Side-chain swaps in an antibody Fv against ribosomal protein bS20

The target is small ribosomal subunit protein bS20 from unclassified Elusimicrobiota: MAKLKTGRHTGSLKQARKSKRQQKFNRNVKFNIRVAIKTLRKAVTDKNTEAIKKALSEAVSKIDKAAKHNIFHPNASNRKKSQMMRLASGASK

The starting Fv, numbered sequentially along each chain and prefixed H: or L: (target residues have no prefix), is: VH: QVQLQQSGPEDVKPGASVKISCKASGYSITDSPLNANWVKQSPGKGLEWLAHIFLESVRVYNPSLKSRATLTVDKSSSTVYLELRSLTSEDSSVYYCARLYFLGYTFINDYWGQGTTVTVSS VL: DIVMTQTPSSLPVSLGDQASISCRSSQSLLDSLGNNWLEWYLQKPGQSPKLLIYKASNRFSGVPDRFSGSGSGTDFTLKISRVEAEDLGIYYCFQDSKNPYTFGAGTKLELK

Every structure and every effect on binding described here is a computational prediction, not a measurement.

Problem: What happens when we combine H:R59P and H:V60A in CDR-H2?

Solution: The pair is predicted to improve binding. Local contacts do not explain why: H:59 has no steady partner before or after, and H:60 only grazes T49 either way. Farther off, L:S32 gains a hydrogen bond to E58, L:L33 meets S61 and L:W37 meets S57. Proline may stiffen the loop, but neither swap is tested alone. This mutant becomes the parent sequence, on which we build.

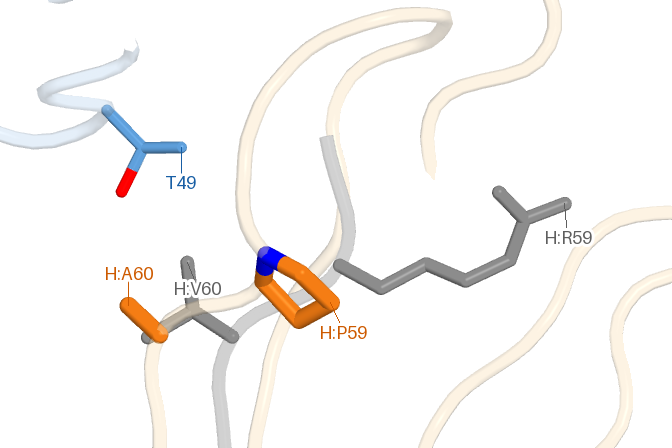
H:R59P and H:V60A near T49, with old side chains gray, new ones orange and target residues blue. Only one of the repeated predictions is pictured each time, with dashes for its possible hydrogen bonds; the discussion ignores those that don't recur across predictions.

Problem: How do H:L55S and H:V58W fare in the same loop?

Solution: They are predicted to be harmless, with no clear gain. Serine rests on S89, where leucine only brushed S89 and G90. Tryptophan keeps valine's packing against K47, and its backbone adds hydrogen bonds to T49 and the K47 backbone. Extra contacts need not mean a better design, and the parent sequence stays.

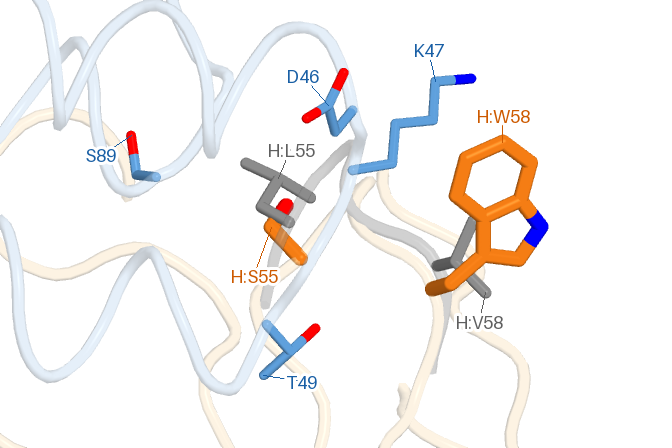
H:L55S and H:V58W with D46, K47, T49 and S89.

Problem: What should we expect from H:V58T with H:A60V?

Solution: This mutant is predicted to bind more weakly and is set aside. H:58 loses K47, and the restored valine at H:60 loses alanine's faint touch on T49. The binder shifts, bringing H:F54, H:L55 and H:S57 against K47 while H:F54 leaves K53. Threonine's hydroxyl may suit this packing site less than valine's methyl, though either swap could be responsible.

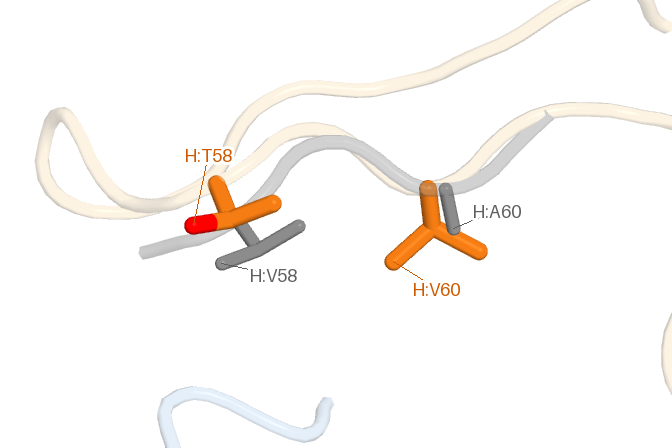
H:V58T and H:A60V in superposed binders, with no target residue close enough to draw.

Problem: What does H:L55F do on its own?

Solution: Predicted binding is about unchanged. The ring settles against A88 and S89, a loop that leucine hardly reached. Meanwhile H:H52 stops packing against T49 and L:S32 loses its hydrogen bond to E58, perhaps cancelling the gain. We keep the parent sequence.

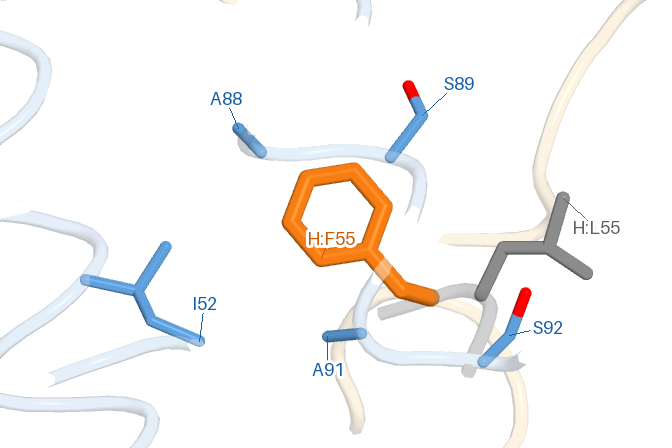
H:L55F with I52, A88 and S89.

Problem: And if H:L55F comes with H:V58I and, in CDR-L3, L:S97N?

Solution: The mutant is predicted to bind more tightly. Phenylalanine now reaches I52 as well as A88 and S89, and isoleucine extends beyond valine's K47 contact to T49 and I52. L:N97 keeps the backbone hydrogen bond to K54 and also bonds through its side chain. The larger hydrophobic residues may cooperate around I52, but we cannot separate that from the asparagine's effect. All three swaps enter the parent sequence.

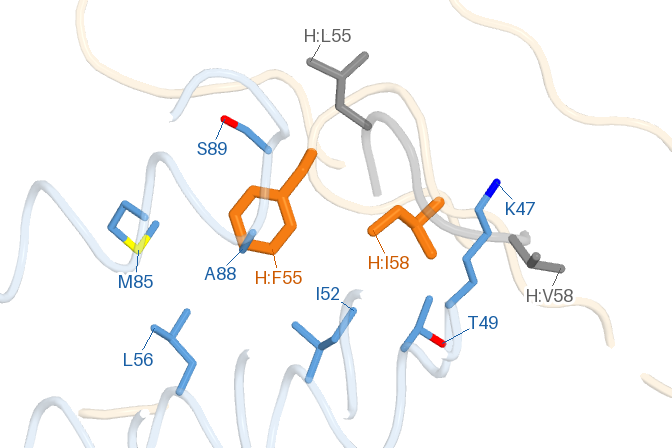
H:L55F and H:V58I with K47, T49, I52, A88 and S89.

Problem: What follows from putting a charge into CDR-L3 with L:Y101E?

Solution: The swap is predicted to be helpful. Tyrosine made a hydrogen bond to E50, whereas glutamate forms a salt bridge with K53, which gives up its bridge to L:D96. Elsewhere, H:F55 and H:I58 reach V44, and H:P33 meets M85. The benefit may come from a better placed charge, the added hydrophobic packing, or both. We carry L:E101 forward.

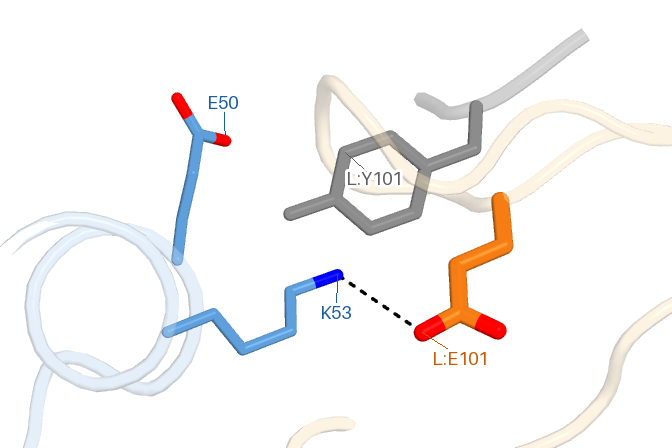
L:Y101E beside E50 and K53.

Problem: How does H:N35S in CDR-H1 compare with this parent sequence?

Solution: The two are about level by the score, so the swap is not kept. Neither polar side chain holds a steady contact with the target, which may explain the tolerance. Some packing on M85, V44 and I52 disappears without evident cost.

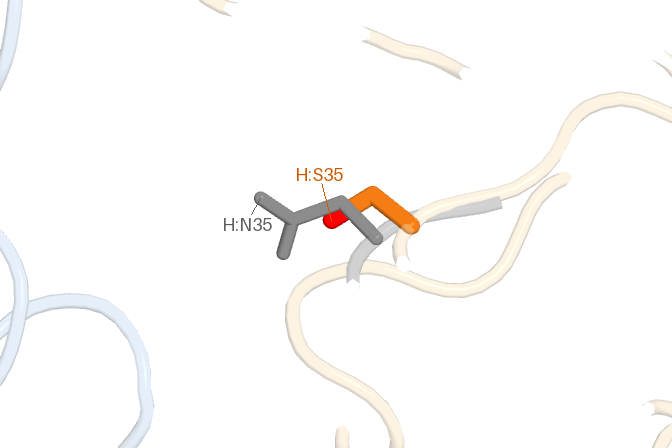
H:N35S, with no target residue close enough to draw.

Problem: What comes of placing asparagines in CDR-H2 and CDR-L3, as H:S57N and L:D96N?

Solution: Together they are predicted to be harmless. H:57 gives up only a glancing touch on A88. L:96 bonds to K53 through its backbone, which asparagine preserves, and its charge is probably dispensable now that L:E101 supplies the salt bridge. With no clear gain, the parent sequence stands.

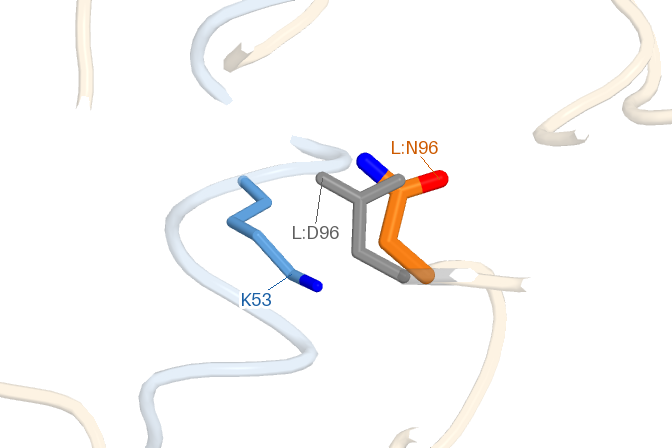
L:D96N beside K53.

Problem: What is the effect of H:F54L, an aromatic-to-aliphatic swap in CDR-H2?

Solution: It is predicted to impair binding severely and is dropped. Phenylalanine lay against T49 and K53, but the binder moves and leucine lands on T39 and K42. Packing on V44 and M85 goes too. The flat ring may help seat the loop on the helix in a way a branched chain cannot.

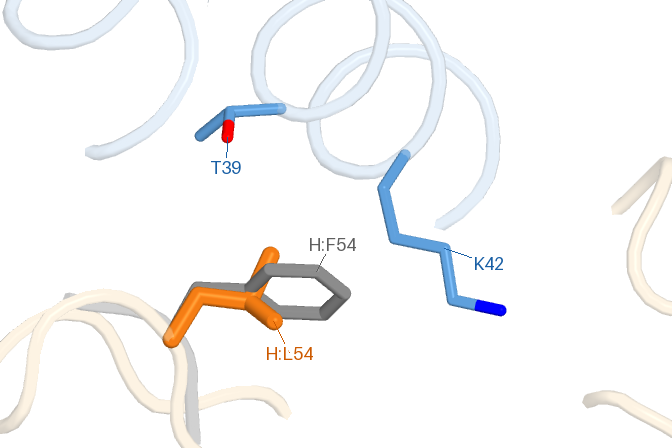
H:F54L in superposed binders, with T39 and K42.

Problem: Where do H:F107Y in CDR-H3 and L:N97G and L:N99G in CDR-L3 take us?

Solution: The mutant is far inferior by the score and is discarded. It cannot be placed reliably on the target, so we know only the old contacts: H:F107 lay on K53 and L56, L:N97 bonded to K54, and L:N99 to T49 and E50. Glycines remove the amides and may loosen the loop, while tyrosine may bring a hydroxyl into a nonpolar site. Any of these could contribute.

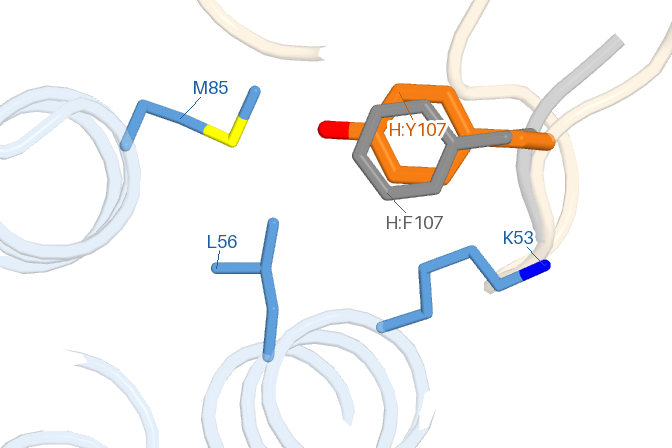
H:F107Y with K53, L56 and M85.

Problem: How does H:F54L behave when paired with H:S57N?

Solution: We get a mutant predicted to bind much more weakly, and we leave it behind. This time leucine retains T49 and K53, and H:57 trades a slight touch on A88 for one on S89. Yet the binder shifts, and H:F55 loses V44 and I52. Reaching the same partners is apparently not enough to replace the ring.

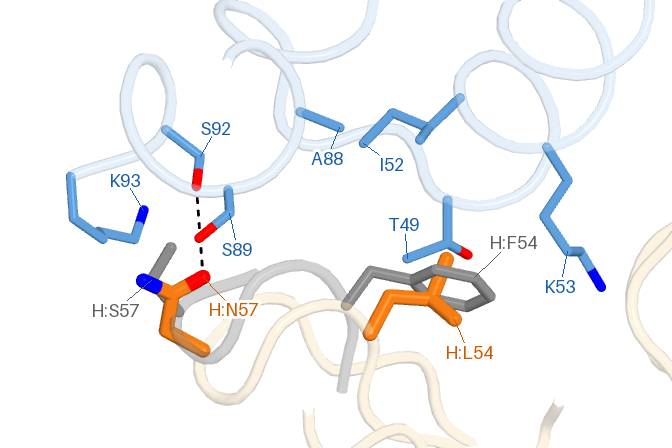
H:F54L and H:S57N with T49, I52, K53, A88 and S89.

Problem: What about H:Y101R, in the heavy chain's CDR-H3?

Solution: This swap is predicted to be harmful and is not adopted. Neither residue steadily touches the target, so direct contacts offer no explanation, although packing on M85 and V44 is lost elsewhere. Tyrosine may support the loop, or a positive charge may be unwelcome near so basic a target.

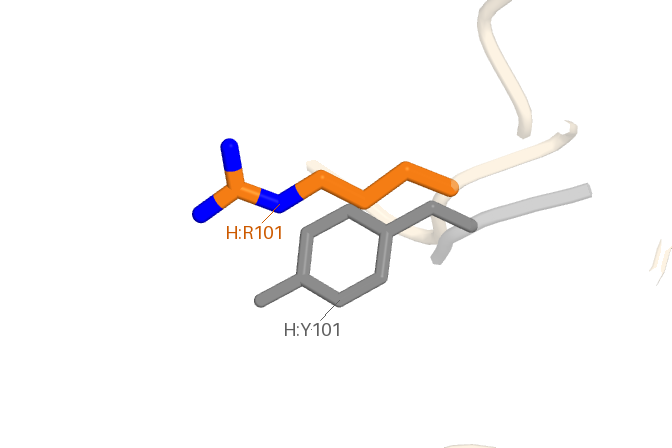
H:Y101R, with no target residue close enough to draw.

Problem: What if H:T30S in CDR-H1 accompanies H:F54L and H:S57N?

Solution: The combination is predicted to be very harmful, and the parent sequence stays. H:30 loses a marginal contact with R86, leucine holds K53 but not T49, and H:57 skims S89 instead of A88. The binder again shifts. H:F54L is the likeliest cause, since it does comparable damage alone.

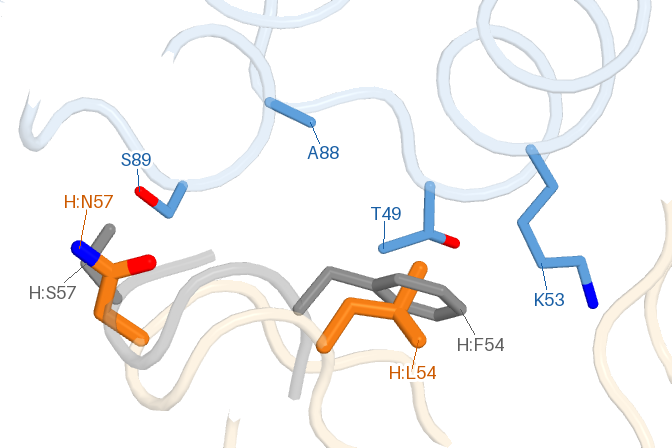
H:F54L and H:S57N with T49, K53, A88 and S89.

Problem: What results from H:F54L together with H:Y105F and H:F107V in CDR-H3?

Solution: These swaps are predicted to impair binding greatly, and none is kept. No trustworthy arrangement of the complex emerges. In the parent sequence, H:Y105 lies along V60, S61 and D64 and hydrogen bonds to D64, a bond that phenylalanine's ring cannot make. The other swaps remove the rings flanking K53. With H:F54L present, we cannot assign a cost to either CDR-H3 swap.

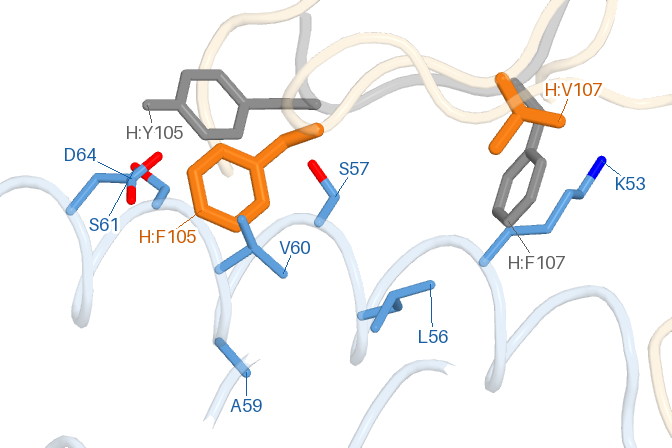
H:Y105F and H:F107V laid onto the parent's pose, with K53, L56, V60, S61 and D64.

Problem: How does the design respond to H:A60W with H:Y105R?

Solution: It is inferior by the score, so we retain the parent sequence. Tryptophan sits against T49, as alanine did. Arginine keeps the S61 packing and the backbone bond to S57 and forms a salt bridge with D64, but no longer covers V60. The bridge from L:E101 to K53 also disappears. A new charge pair may not repay these losses, though tryptophan's bulk could share the blame.

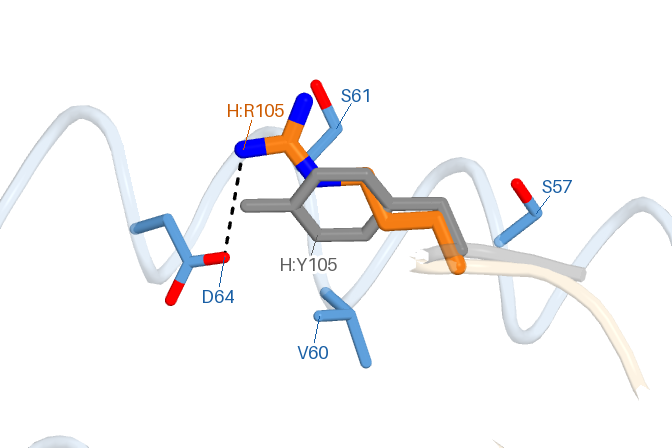
H:Y105R with S57, V60, S61 and D64.

Problem: What does the single swap H:F107L change?

Solution: The mutant is predicted to bind more weakly and is not carried forward. Leucine still meets K53 but loses L56, and new packing of H:F54 on I52 and H:Y105 on S57 does not make up the difference. Phenylalanine's longer reach toward hydrophobic L56 probably matters here.

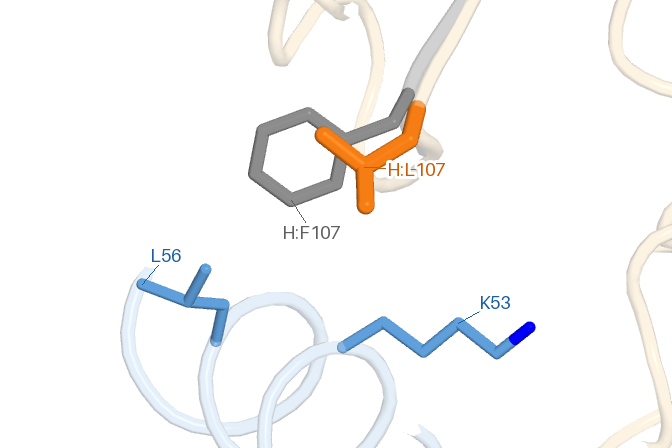
H:F107L beside K53 and L56.

Problem: What do H:F54Y and H:F55N do alongside L:L33N in CDR-L1?

Solution: They are predicted to be strongly harmful and are rejected. The binder adopts a different placement, with H:Y54 on K42 instead of T49 and K53. H:55 abandons V44, I52, M85 and A88 and merely brushes T39, while L:33 leaves S57, E58 and S61 and just grazes R41. Making these packing residues more polar plausibly undoes the original fit, but no swap is isolated.

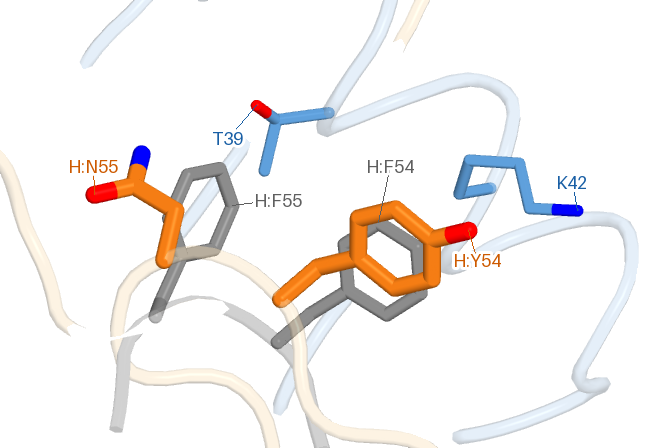
H:F54Y and H:F55N in superposed binders, with T39 and K42.

The best design overall carries H:L55F, H:V58I, H:R59P, H:V60A, L:S97N and L:Y101E, and is predicted to bind far more tightly than the starting Fv: VH: QVQLQQSGPEDVKPGASVKISCKASGYSITDSPLNANWVKQSPGKGLEWLAHIFFESIPAYNPSLKSRATLTVDKSSSTVYLELRSLTSEDSSVYYCARLYFLGYTFINDYWGQGTTVTVSS VL: DIVMTQTPSSLPVSLGDQASISCRSSQSLLDSLGNNWLEWYLQKPGQSPKLLIYKASNRFSGVPDRFSGSGSGTDFTLKISRVEAEDLGIYYCFQDNKNPETFGAGTKLELK

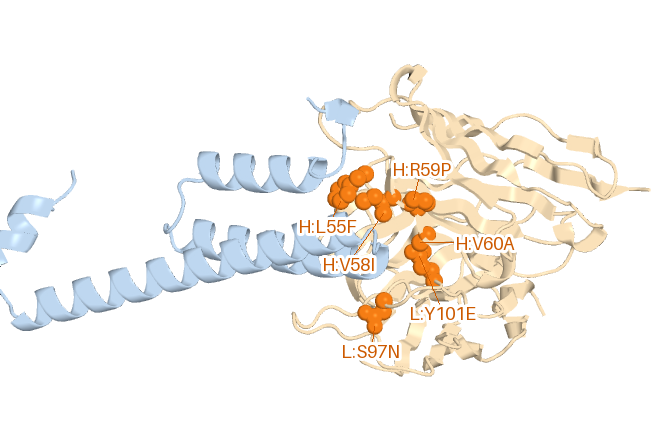
The final complex, with the target pale blue, the binder pale orange and side chains that differ from the start as orange spheres.

What, then, does this target want? The predictions favor aromatic rings along its helix from T49 to D64: phenylalanine at H:54 on T49 and K53, phenylalanine at H:107 on K53 and L56 and, less firmly, tyrosine at H:105 on V60 and D64. H:F102 and L:W37 also line this helix, though neither is varied. Large hydrophobic residues at H:55 and H:58, introduced together, cover the patch around V44 and I52. From the light chain, the predictions favor glutamate at L:101 facing K53, in a design where L:N97 and L:N99 supply hydrogen bonds to K54, T49 and E50.

They disfavor leucine at H:54 most consistently, and also leucine at H:107 and arginine at H:101. Combinations that put glycines into CDR-L3, or make several packing residues polar at once, fare very poorly too. H:35, H:57 and L:96 appear to tolerate the mild polar swaps tried.